# Side-chain replacements in a minibinder for a Streptomyces I36 protein

The target is a peptidase inhibitor family I36 protein from Streptomyces.

Target sequence: MIRRRIACLALLTSAVTATGMATASAAPGDTMNMCGSQLTPAGYVDTQWWNSWSCGSGTFNPNMKQIKQLTGYPVGTEVNACASTWPPAGWTITRSYYSGACRYSAVPSFDPNSWTLRRTS

Starting binder: DKKIELLNEMQAAYEKLVETNGVSEEALEELLEEARKSGIFSSSELKMIYRQFRQAYRRAKAQ

Computed backbone of the complex, before any changes:
Amino acid sequence: MIRRRIACLALLTSAVTATGMATASAAPGDTMNMCGSQLTPAGYVDTQWWNSWSCGSGTFNPNMKQIKQLTGYPVGTEVNACASTWPPAGWTITRSYYSGACRYSAVPSFDPNSWTLRRTS
Amino acid sequence: DKKIELLNEMQAAYEKLVETNGVSEEALEELLEEARKSGIFSSSELKMIYRQFRQAYRRAKAQ
């Protein structure tokens, strides 16, 4: 019966890589697109809205969104986001403003629809 | 800025509800009513807050 001590060390490194890789196959700040009717996953915020034919019928209503992963940013990082999803835990709203990228209603409005977020914990 | 302060207070209240398994339509409607009563949010902003609470409710129930 031969047990390799090197194999035990390899398992430890595998555990480290799984911790850093498994759920976040993406780094902080990575983006993806999804239809606006889908829930934004935990740890993400919405950053842009537009109309895409792949998300619905022929209206001009915004129906697709870009989301951004905030998991893994260090404390002190600032990110601008649409106000269409609450910030993840540990992020604080520091500014409320209007952005054309965050118009997620077909009704014209210049009311605030965006936030600056800062990671505070 | 009172708007920023209230938004962060609402975020903290929401996080407390999640922590205590207290997310419900009733609890979220209470938060929305406080935002409405404050008088500092436009109708468009209140619709935005309502949308966020509906997403939070759906996420809580998907578990």
């Amino acid at each position: 019966m031969i047990r390799r001590r090197i194999a035990c060390l390899a398992l430890l490194t595998s555990a480290v890589t799984a911790t850093g890789m498994a759920t976040a196959s993406a780094a902080p700040g990575d983006t993806m697109n999804m239809c606006g009717s889908q829930l934004t996953p935990a740890g993400y915020v919405d950053t842009q809205w537009w109309n895409s034919w792949s998300c619905g019928s022929g209206t001009f209503n915004p129906n697709m969104k870009q989301i951004k992963q905030l998991t893994g940013y260090p404390v002190g990082t600032e990110v601008n986001a649409c106000a269409s999803t609450w910030p993840p835990a540990g992020w604080t709203i520091t500014r409320s403003y209007y952005s054309g990228a965050c118009r997620y209603s077909a009704v014209p409005s210049f009311d605030p629809n965006s936030w600056t977020l800062r990671r505070t914990s | 800025d009172k708007k920023i302060e209230l938004l962060n207070e609402m975020q903290a209240a929401y996080e407390k509800l999640v922590e205590t398994n207290g997310v419900s339509e009733e609890a979220l409607e209470e938060l929305l009513e406080e935002a409405r009563k404050s008088g500092i949010f436009s109708s468009s902003e209140l619709k935005m807050i309502y949308r966020q609470f509906r997403q939070a409710y759906r996420r809580a129930k998907a578990q």

Every structure and effect on binding here is a computed prediction, presumably a reasonable guess, but never a measurement.

## Gln52 to Pro

Q: Gln52, in the binder's third helix, hydrogen-bonds to the target's Ala83 backbone and touches Ser84, Thr85, Trp86 and Trp115. If Pro here were the only difference, would predicted binding stay the same?

A: No, it would increase. Pro52 gives up the bond but rests against the target's Ser84, Thr85 and Trp86, and its compact ring may let the helix settle closer. This becomes the parent, the design on which further replacements are made.

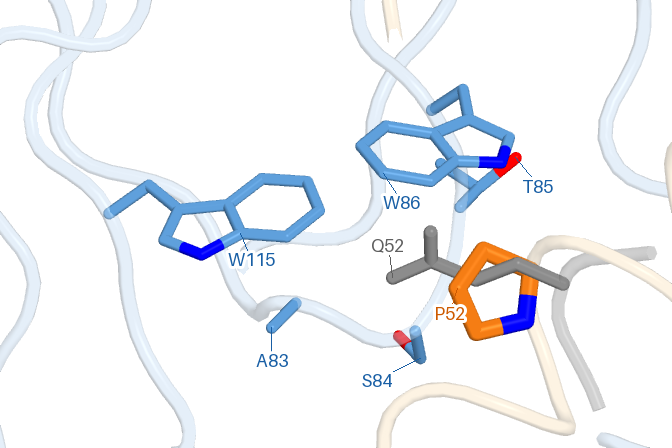
Gln52 to Pro beside target Ala83 to Trp86 and Trp115, with the old side chain gray, the new one orange and target residues blue. Dashes in these pictures mark polar contacts in a single prediction; the text follows the consensus of the predictions, so the two can differ.

## Arg59 to Lys

Q: The binder's Arg59, further along that helix, hydrogen-bonds to the target's Thr40 backbone. Does Lys make the modelled binder stickier?

A: No, less sticky. Lys59 touches target Leu39 without making the bond, so charge alone seems no substitute for arginine's reach and geometry. The parent stays.

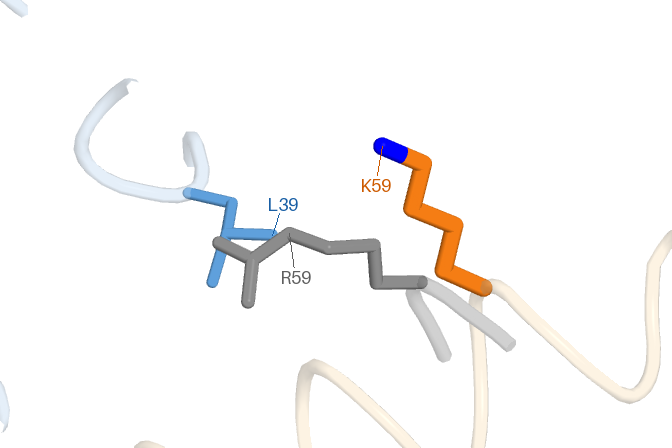
Arg59 to Lys near target Leu39, with the old binder laid onto the new pose.

## Arg58 to Asn

Q: The binder's Arg58 bonds to the target's Ser37 backbone and lies against Leu39. Is Asn predicted to help, hurt or be neutral?

A: It hurts. Asn58, probably too short, makes no lasting contact, and the binder's Gln55 loses its bonds to target Thr40. Arg58 stays.

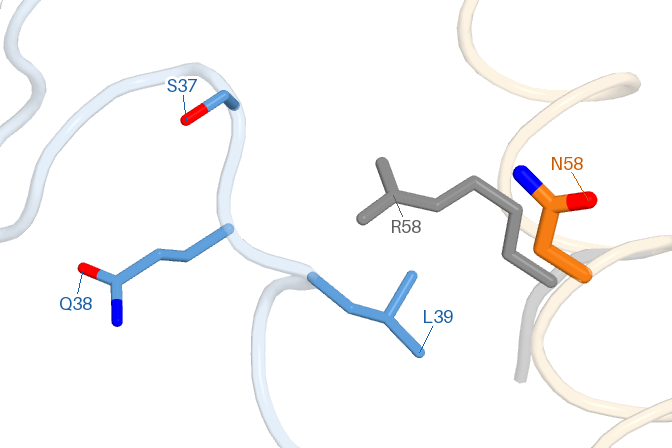
Arg58 to Asn beside target Ser37, Gln38 and Leu39.

## Tyr14 to Phe

Q: Tyr14, in the binder's first helix, touches the target's Trp86. If you tried Phe, what would you expect for binding?

A: A predicted decline. Phe14 has no steady contact with the target, suggesting that the hydroxyl helps position the ring. Tyr14 stays.

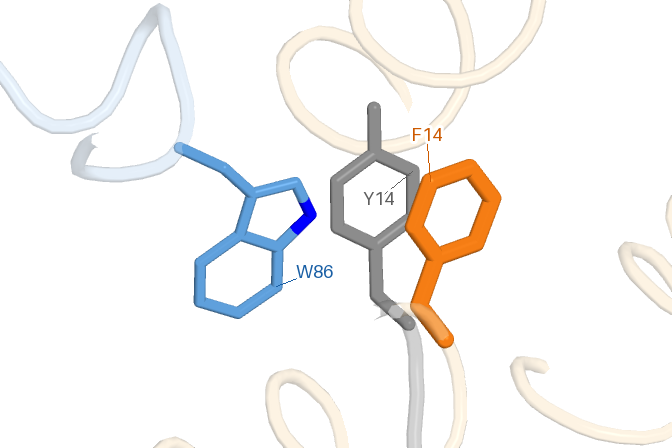
Tyr14 to Phe beside target Trp86.

## Gln55 to Phe

Q: The binder's Gln55 touches target Leu39 and hydrogen-bonds to Thr40, Thr85 and the Ser84 backbone. Does Phe improve predicted binding?

A: No, it makes it worse. Phe55 still meets Leu39, but its ring cannot supply the hydrogen bonds these target loops apparently favor. Gln55 stays.

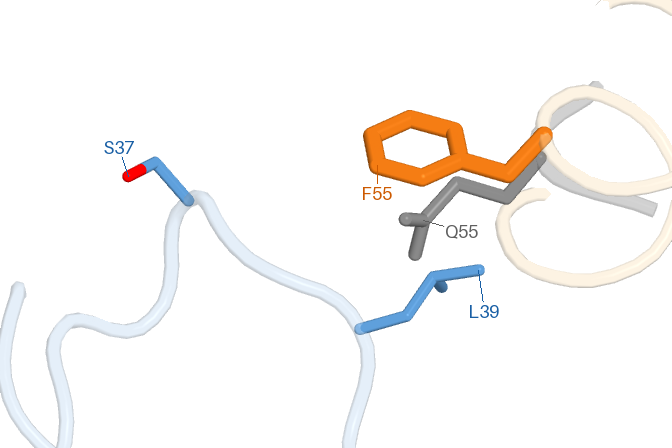
Gln55 to Phe near target Ser37 and Leu39, with the old binder laid onto the new pose.

## Leu7 to Trp

Q: Leu7, in the binder's first helix, nestles against the target's strand residues Ile93 and Trp115. With Trp as the only difference, would computed binding hold steady?

A: No, it would fall sharply. The binder can no longer be placed reliably, perhaps because the indole overfills the space. Leu7 stays.

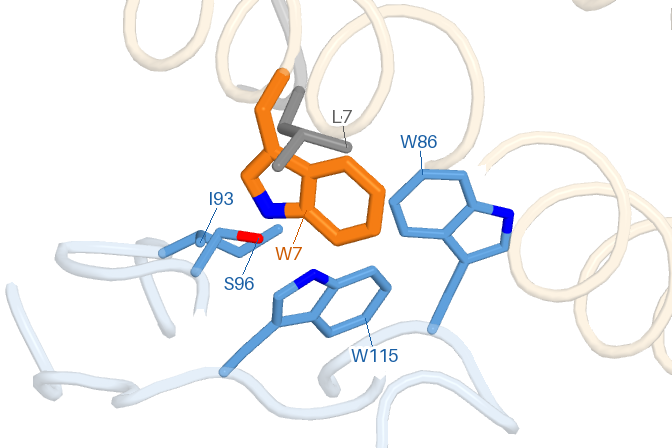
Leu7 to Trp near target Trp86, Ile93, Ser96 and Trp115, with the variant laid onto the parent's pose.

## Gln11 to Ala and Phe53 to Trp

Q: The binder's Gln11 and Phe53 both touch target Trp86, and Gln11 also bonds to the Pro87 backbone. Do Ala11 and Trp53 together make the modelled binder stickier?

A: No, about equally sticky. Both still touch Trp86. The bond to Pro87 goes, while the binder's Ile49 gains a backbone bond to Trp86, so losses and gains may cancel. Neither replacement is kept.

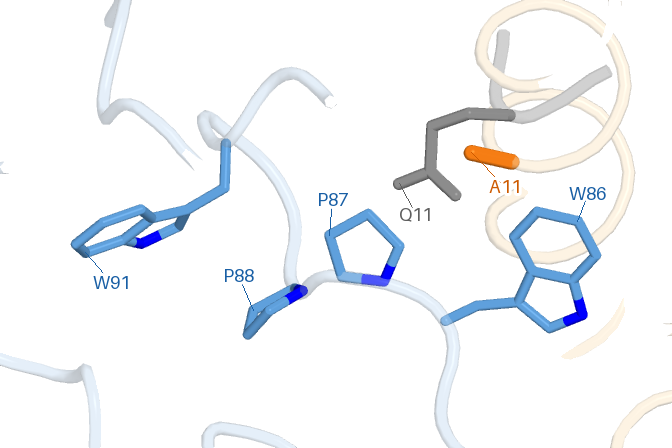
Gln11 to Ala beside target Trp86, Pro87, Pro88 and Trp91.

## Met48 to Gln and Arg51 to Phe

Q: In the binder's third helix, Met48 touches target Tyr104, Asp111 and Asn113. Arg51 touches target Trp49, Ser84 and Tyr104 and bonds to the Gly36 backbone, but sits near the like-charged Lys65. How would you rate Gln48 with Phe51?

A: The pair is predicted to help. Gln48 retains this position's backbone bond to target Tyr104 and meets Ser105, while Phe51 lies against Trp49, Ser84 and Tyr104. Relief of charge repulsion is plausible, though neither replacement can be credited alone. Both enter the parent.

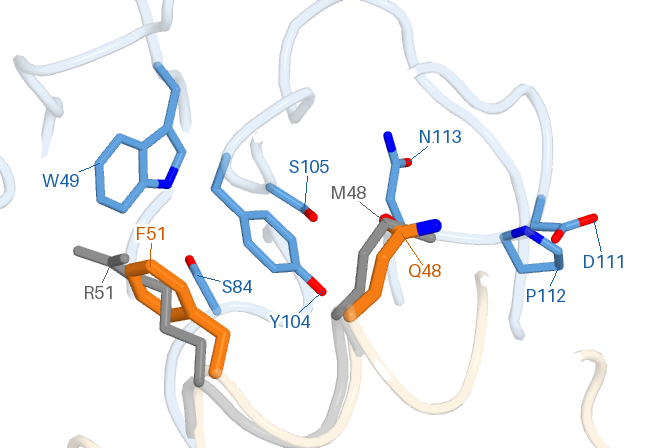
Met48 to Gln and Arg51 to Phe among target Trp49, Ser84, Tyr104, Ser105 and Asp111 to Asn113.

## Leu7 to Phe

Q: The binder's Leu7 still sits against target Ile93 and Trp115. What would you anticipate from Phe?

A: A large decline in predicted binding. Phe7 touches Ile93 and Ser96 but misses Trp115, and the binder's Gln55 loses its bonds to target Ser84 and Thr85. As with Trp, an aromatic ring seems to fit poorly. Leu7 stays.

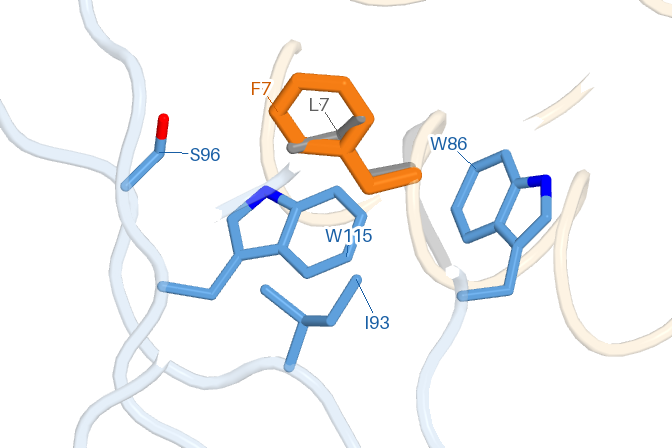
Leu7 to Phe near target Trp86, Ile93, Ser96 and Trp115.

## Leu7 to Gln

Q: Does Gln in place of the binder's Leu7, at that same Ile93 and Trp115 patch, improve computed binding?

A: No, it worsens it. Gln7 bonds to the target's Ile93 backbone and touches Trp86, but the pose shifts and the binder's Ile4 leaves target Ile93, Thr94 and Arg95. The new bond apparently cannot repay the lost hydrophobic fit. Leu7 stays.

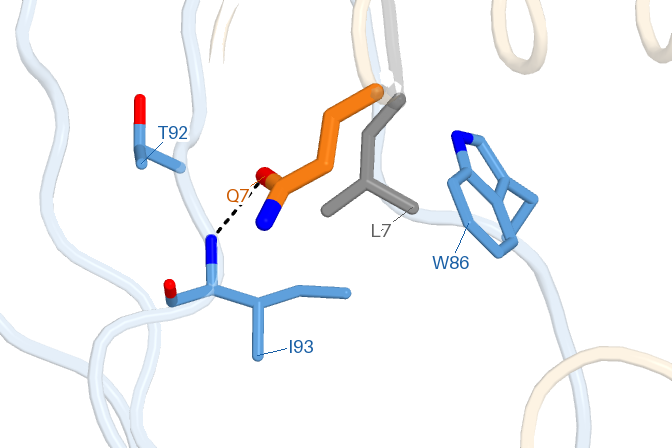
Leu7 to Gln near target Trp86, Thr92 and Ile93, with the old binder laid onto the new pose.

## Asn8 to Phe

Q: The binder's Asn8 touches target Ile93 and hydrogen-bonds to its backbone. Would predicted binding be unchanged with Phe here?

A: No, it would drop steeply, leaving no trustworthy pose. A small amide suits a strand's exposed backbone, whereas Phe probably crowds it while offering no bond. Asn8 stays.

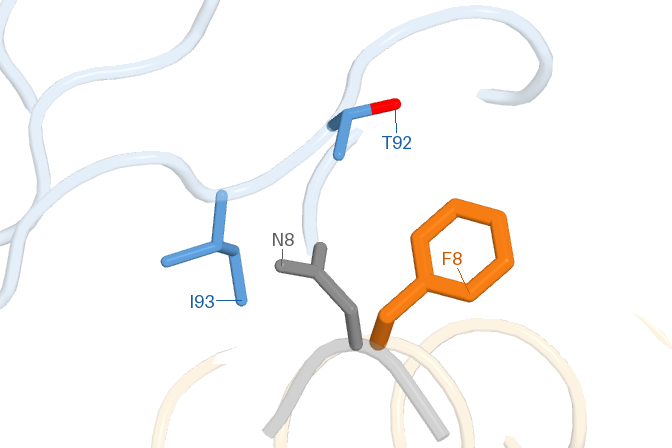
Asn8 to Phe beside target Thr92 and Ile93.

## Phe51 to Ala

Q: The binder's Phe51 touches target Trp49, Ser84 and Tyr104. Does Ala make the modelled binder stickier?

A: No, it is about as sticky. Ala51 loses Trp49 but keeps the others. The ring seems dispensable, so the earlier gain more likely came from removing Arg51, adding Gln48, or both. The parent keeps Phe51.

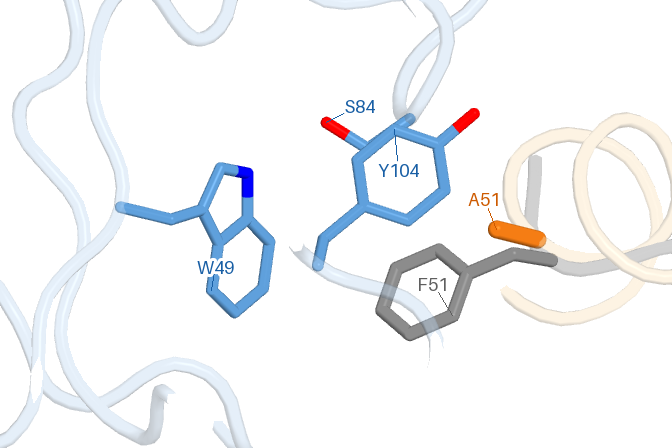
Phe51 to Ala beside target Trp49, Ser84 and Tyr104.

## Glu15 to Gln

Q: Glu15, in the binder's first helix, touches target Ala89. Is Gln predicted to help, hurt or be neutral?

A: It helps. Gln15 keeps that contact and bonds to the target's Pro87 backbone, while the binder's Gln11 gains a bond to the Pro88 backbone. An amide can donate to backbone carbonyls as a carboxylate cannot, which likely explains the gain. Gln15 joins the parent.

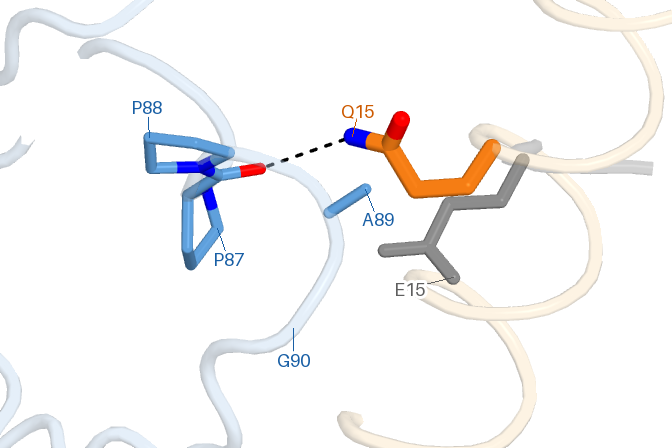
Glu15 to Gln beside target Pro87, Pro88, Ala89 and Gly90.

## Gln11 to Ile and Glu30 to Ala

Q: The binder's Gln11 now bonds to the backbone of target Pro87, Pro88 and Trp91, while Glu30, in its second helix, has no lasting target contact. What would you expect from Ile11 with Ala30?

A: A decline in computed binding. Ile11 touches target Trp86, Pro87 and Ile93 without hydrogen bonding, and Ala30 stays clear. Position 11 is the likelier cause, but this step cannot separate them. Neither is kept.

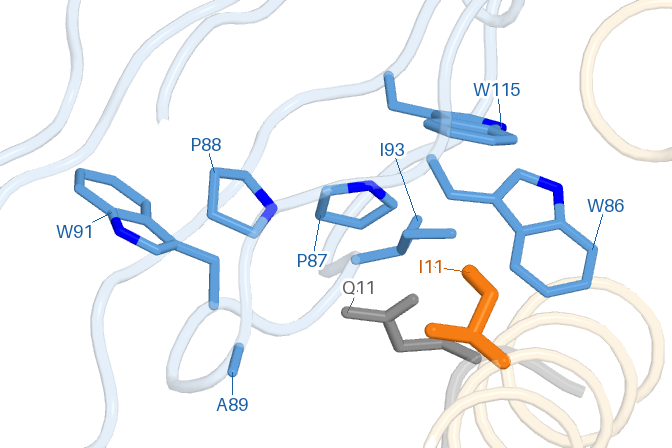
Gln11 to Ile near target Trp86 to Ala89, Trp91, Ile93 and Trp115.

## Gln11 to Ile and Tyr14 to Phe

Q: The binder's Gln11 and Tyr14 both touch target Trp86, with Gln11 bonded to the nearby backbone. Do Ile11 and Phe14 together improve predicted binding?

A: No, they weaken it. Both still reach Trp86, but the backbone bonds go, as does binder Gln15's bond to target Pro87. Hydrophobic contact seems a poor exchange for them. The parent stays.

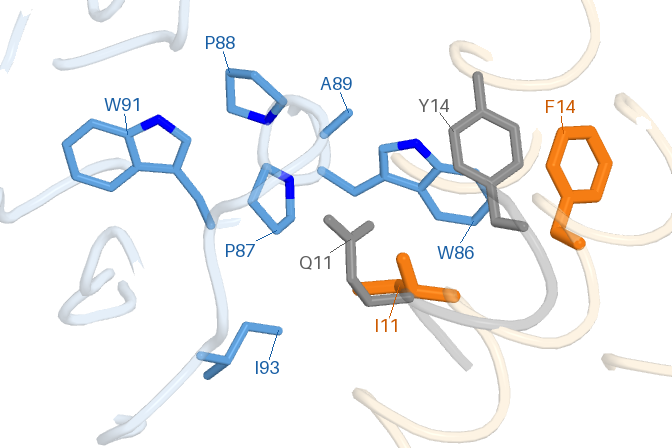
Gln11 to Ile and Tyr14 to Phe near target Trp86 to Ala89, Trp91 and Ile93.

## Lys3 to Leu and Leu7 to Lys

Q: The binder's Lys3 only grazes target Ser96 and Pro112, while Leu7 lies against Ile93 and Trp115. Would predicted binding stay the same with Leu3 and Lys7?

A: No, it would be far weaker, with no dependable placement. Putting a charge on the hydrophobic patch is the likely problem, though Leu3 is untested alone. Neither is kept.

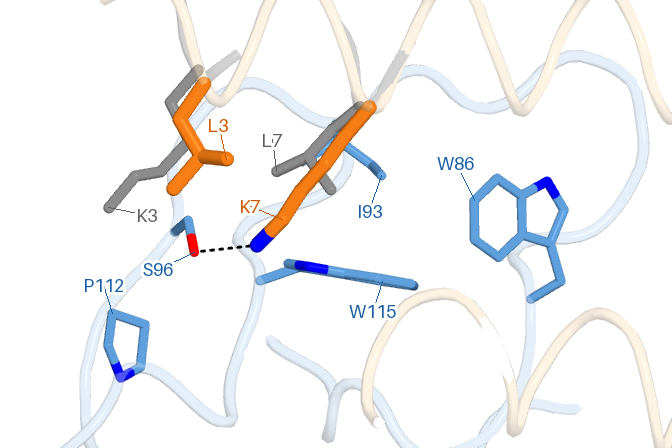
Lys3 to Leu and Leu7 to Lys near target Trp86, Ile93, Ser96, Pro112 and Trp115.

## Gln11 to Ile

Q: Does Ile alone, replacing the binder's Gln11 and its bonds to target Pro87, Pro88 and Trp91, make the modelled binder stickier?

A: No, less sticky. Ile11 adds contact with target Ile93, but those bonds vanish along with binder Gln15's. Ala11 was tolerated alongside Trp53 in an earlier parent, so isoleucine's branched bulk may matter as well as the lost bonds. Gln11 stays.

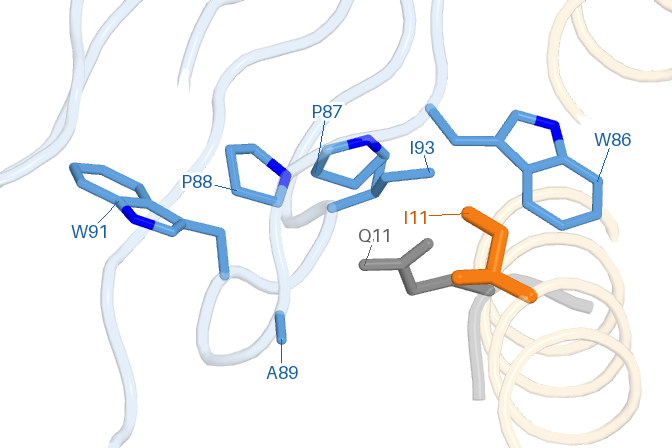
Gln11 to Ile beside target Trp86 to Ala89, Trp91 and Ile93.

## Phe53 to Ala

Q: The binder's Phe53 leans on target Trp86. Would you rate Ala helpful, harmful or neutral?

A: It is predicted to hurt. Ala53 still touches Trp86, but the binder's Leu28, Leu31 and Ala56 now meet that ring while Met10 and Gln11 lose it. A large side chain probably shapes the pocket for Trp86. Phe53 stays.

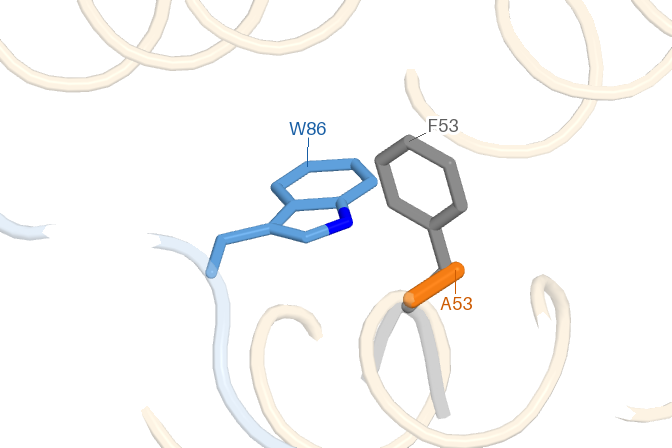
Phe53 to Ala beside target Trp86.

## Tyr14 to Phe

Q: The binder's Tyr14 still touches target Trp86. If you tried Phe alone in the present parent, what would you anticipate?

A: A large predicted decline. Phe14 loses steady contact, and binder Gln15 and Arg58 lose their bonds to target Pro87 and Ser37. The hydroxyl again seems to matter, though the contacts do not explain why the penalty is greater here. Tyr14 stays.

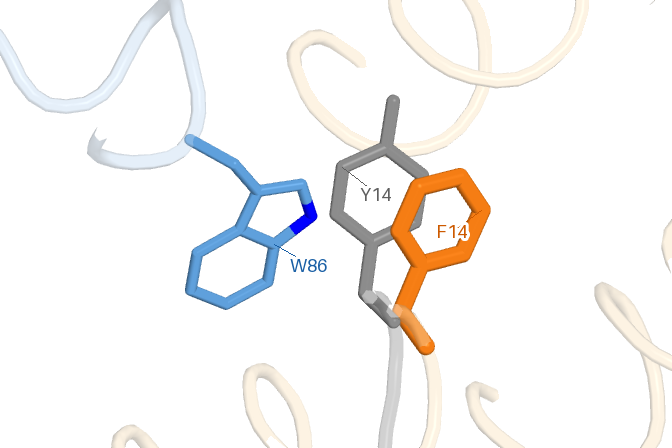
Tyr14 to Phe next to target Trp86.

## What the target wants

The best design carries Glu15 to Gln, Met48 to Gln, Arg51 to Phe and Gln52 to Pro. It has a confidently modelled interface and is predicted to bind far better than the start.

Final binder: DKKIELLNEMQAAYQKLVETNGVSEEALEELLEEARKSGIFSSSELKQIYFPFRQAYRRAKAQ

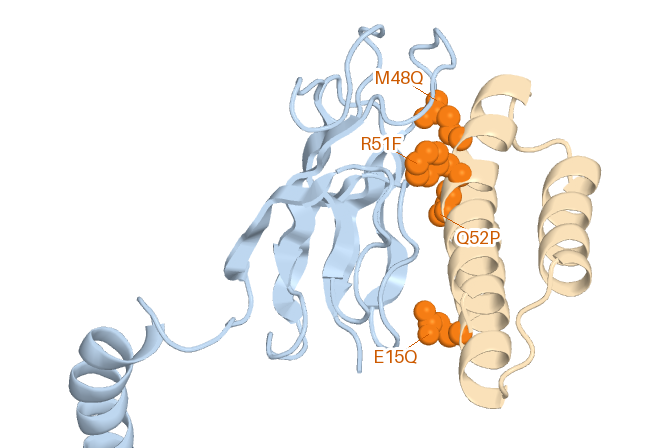
The final complex, with the target pale blue, the binder pale orange and the side chains that differ from the start as orange spheres.

The predictions favor enclosing the target's Trp86 with the binder's Met10, Gln11, Tyr14, Pro52 and Phe53, keeping the hydroxyl at 14 and a large ring at 53. At the target's Ile93 and Trp115 they favor a medium aliphatic side chain, Leu7, with Ile4 lying along the adjoining strand.

Around these hydrophobic contacts, the predictions favor hydrogen-bond donors facing the target's backbone: binder Asn8 at Ile93, Gln11 and Gln15 at the Pro87 loop, Gln55 at Thr40 and Ser84, and the long Arg58 and Arg59 at Ser37 and Thr40. Near target Tyr104 and Lys65, they favor binder Gln48 paired with an uncharged residue at 51, where Ala does about as well as Phe.

They disfavor aromatic or polar replacements at binder position 7, Phe at 8, 14 or 55, Ile at 11, Ala at 53, and shortening either Arg58 or Arg59.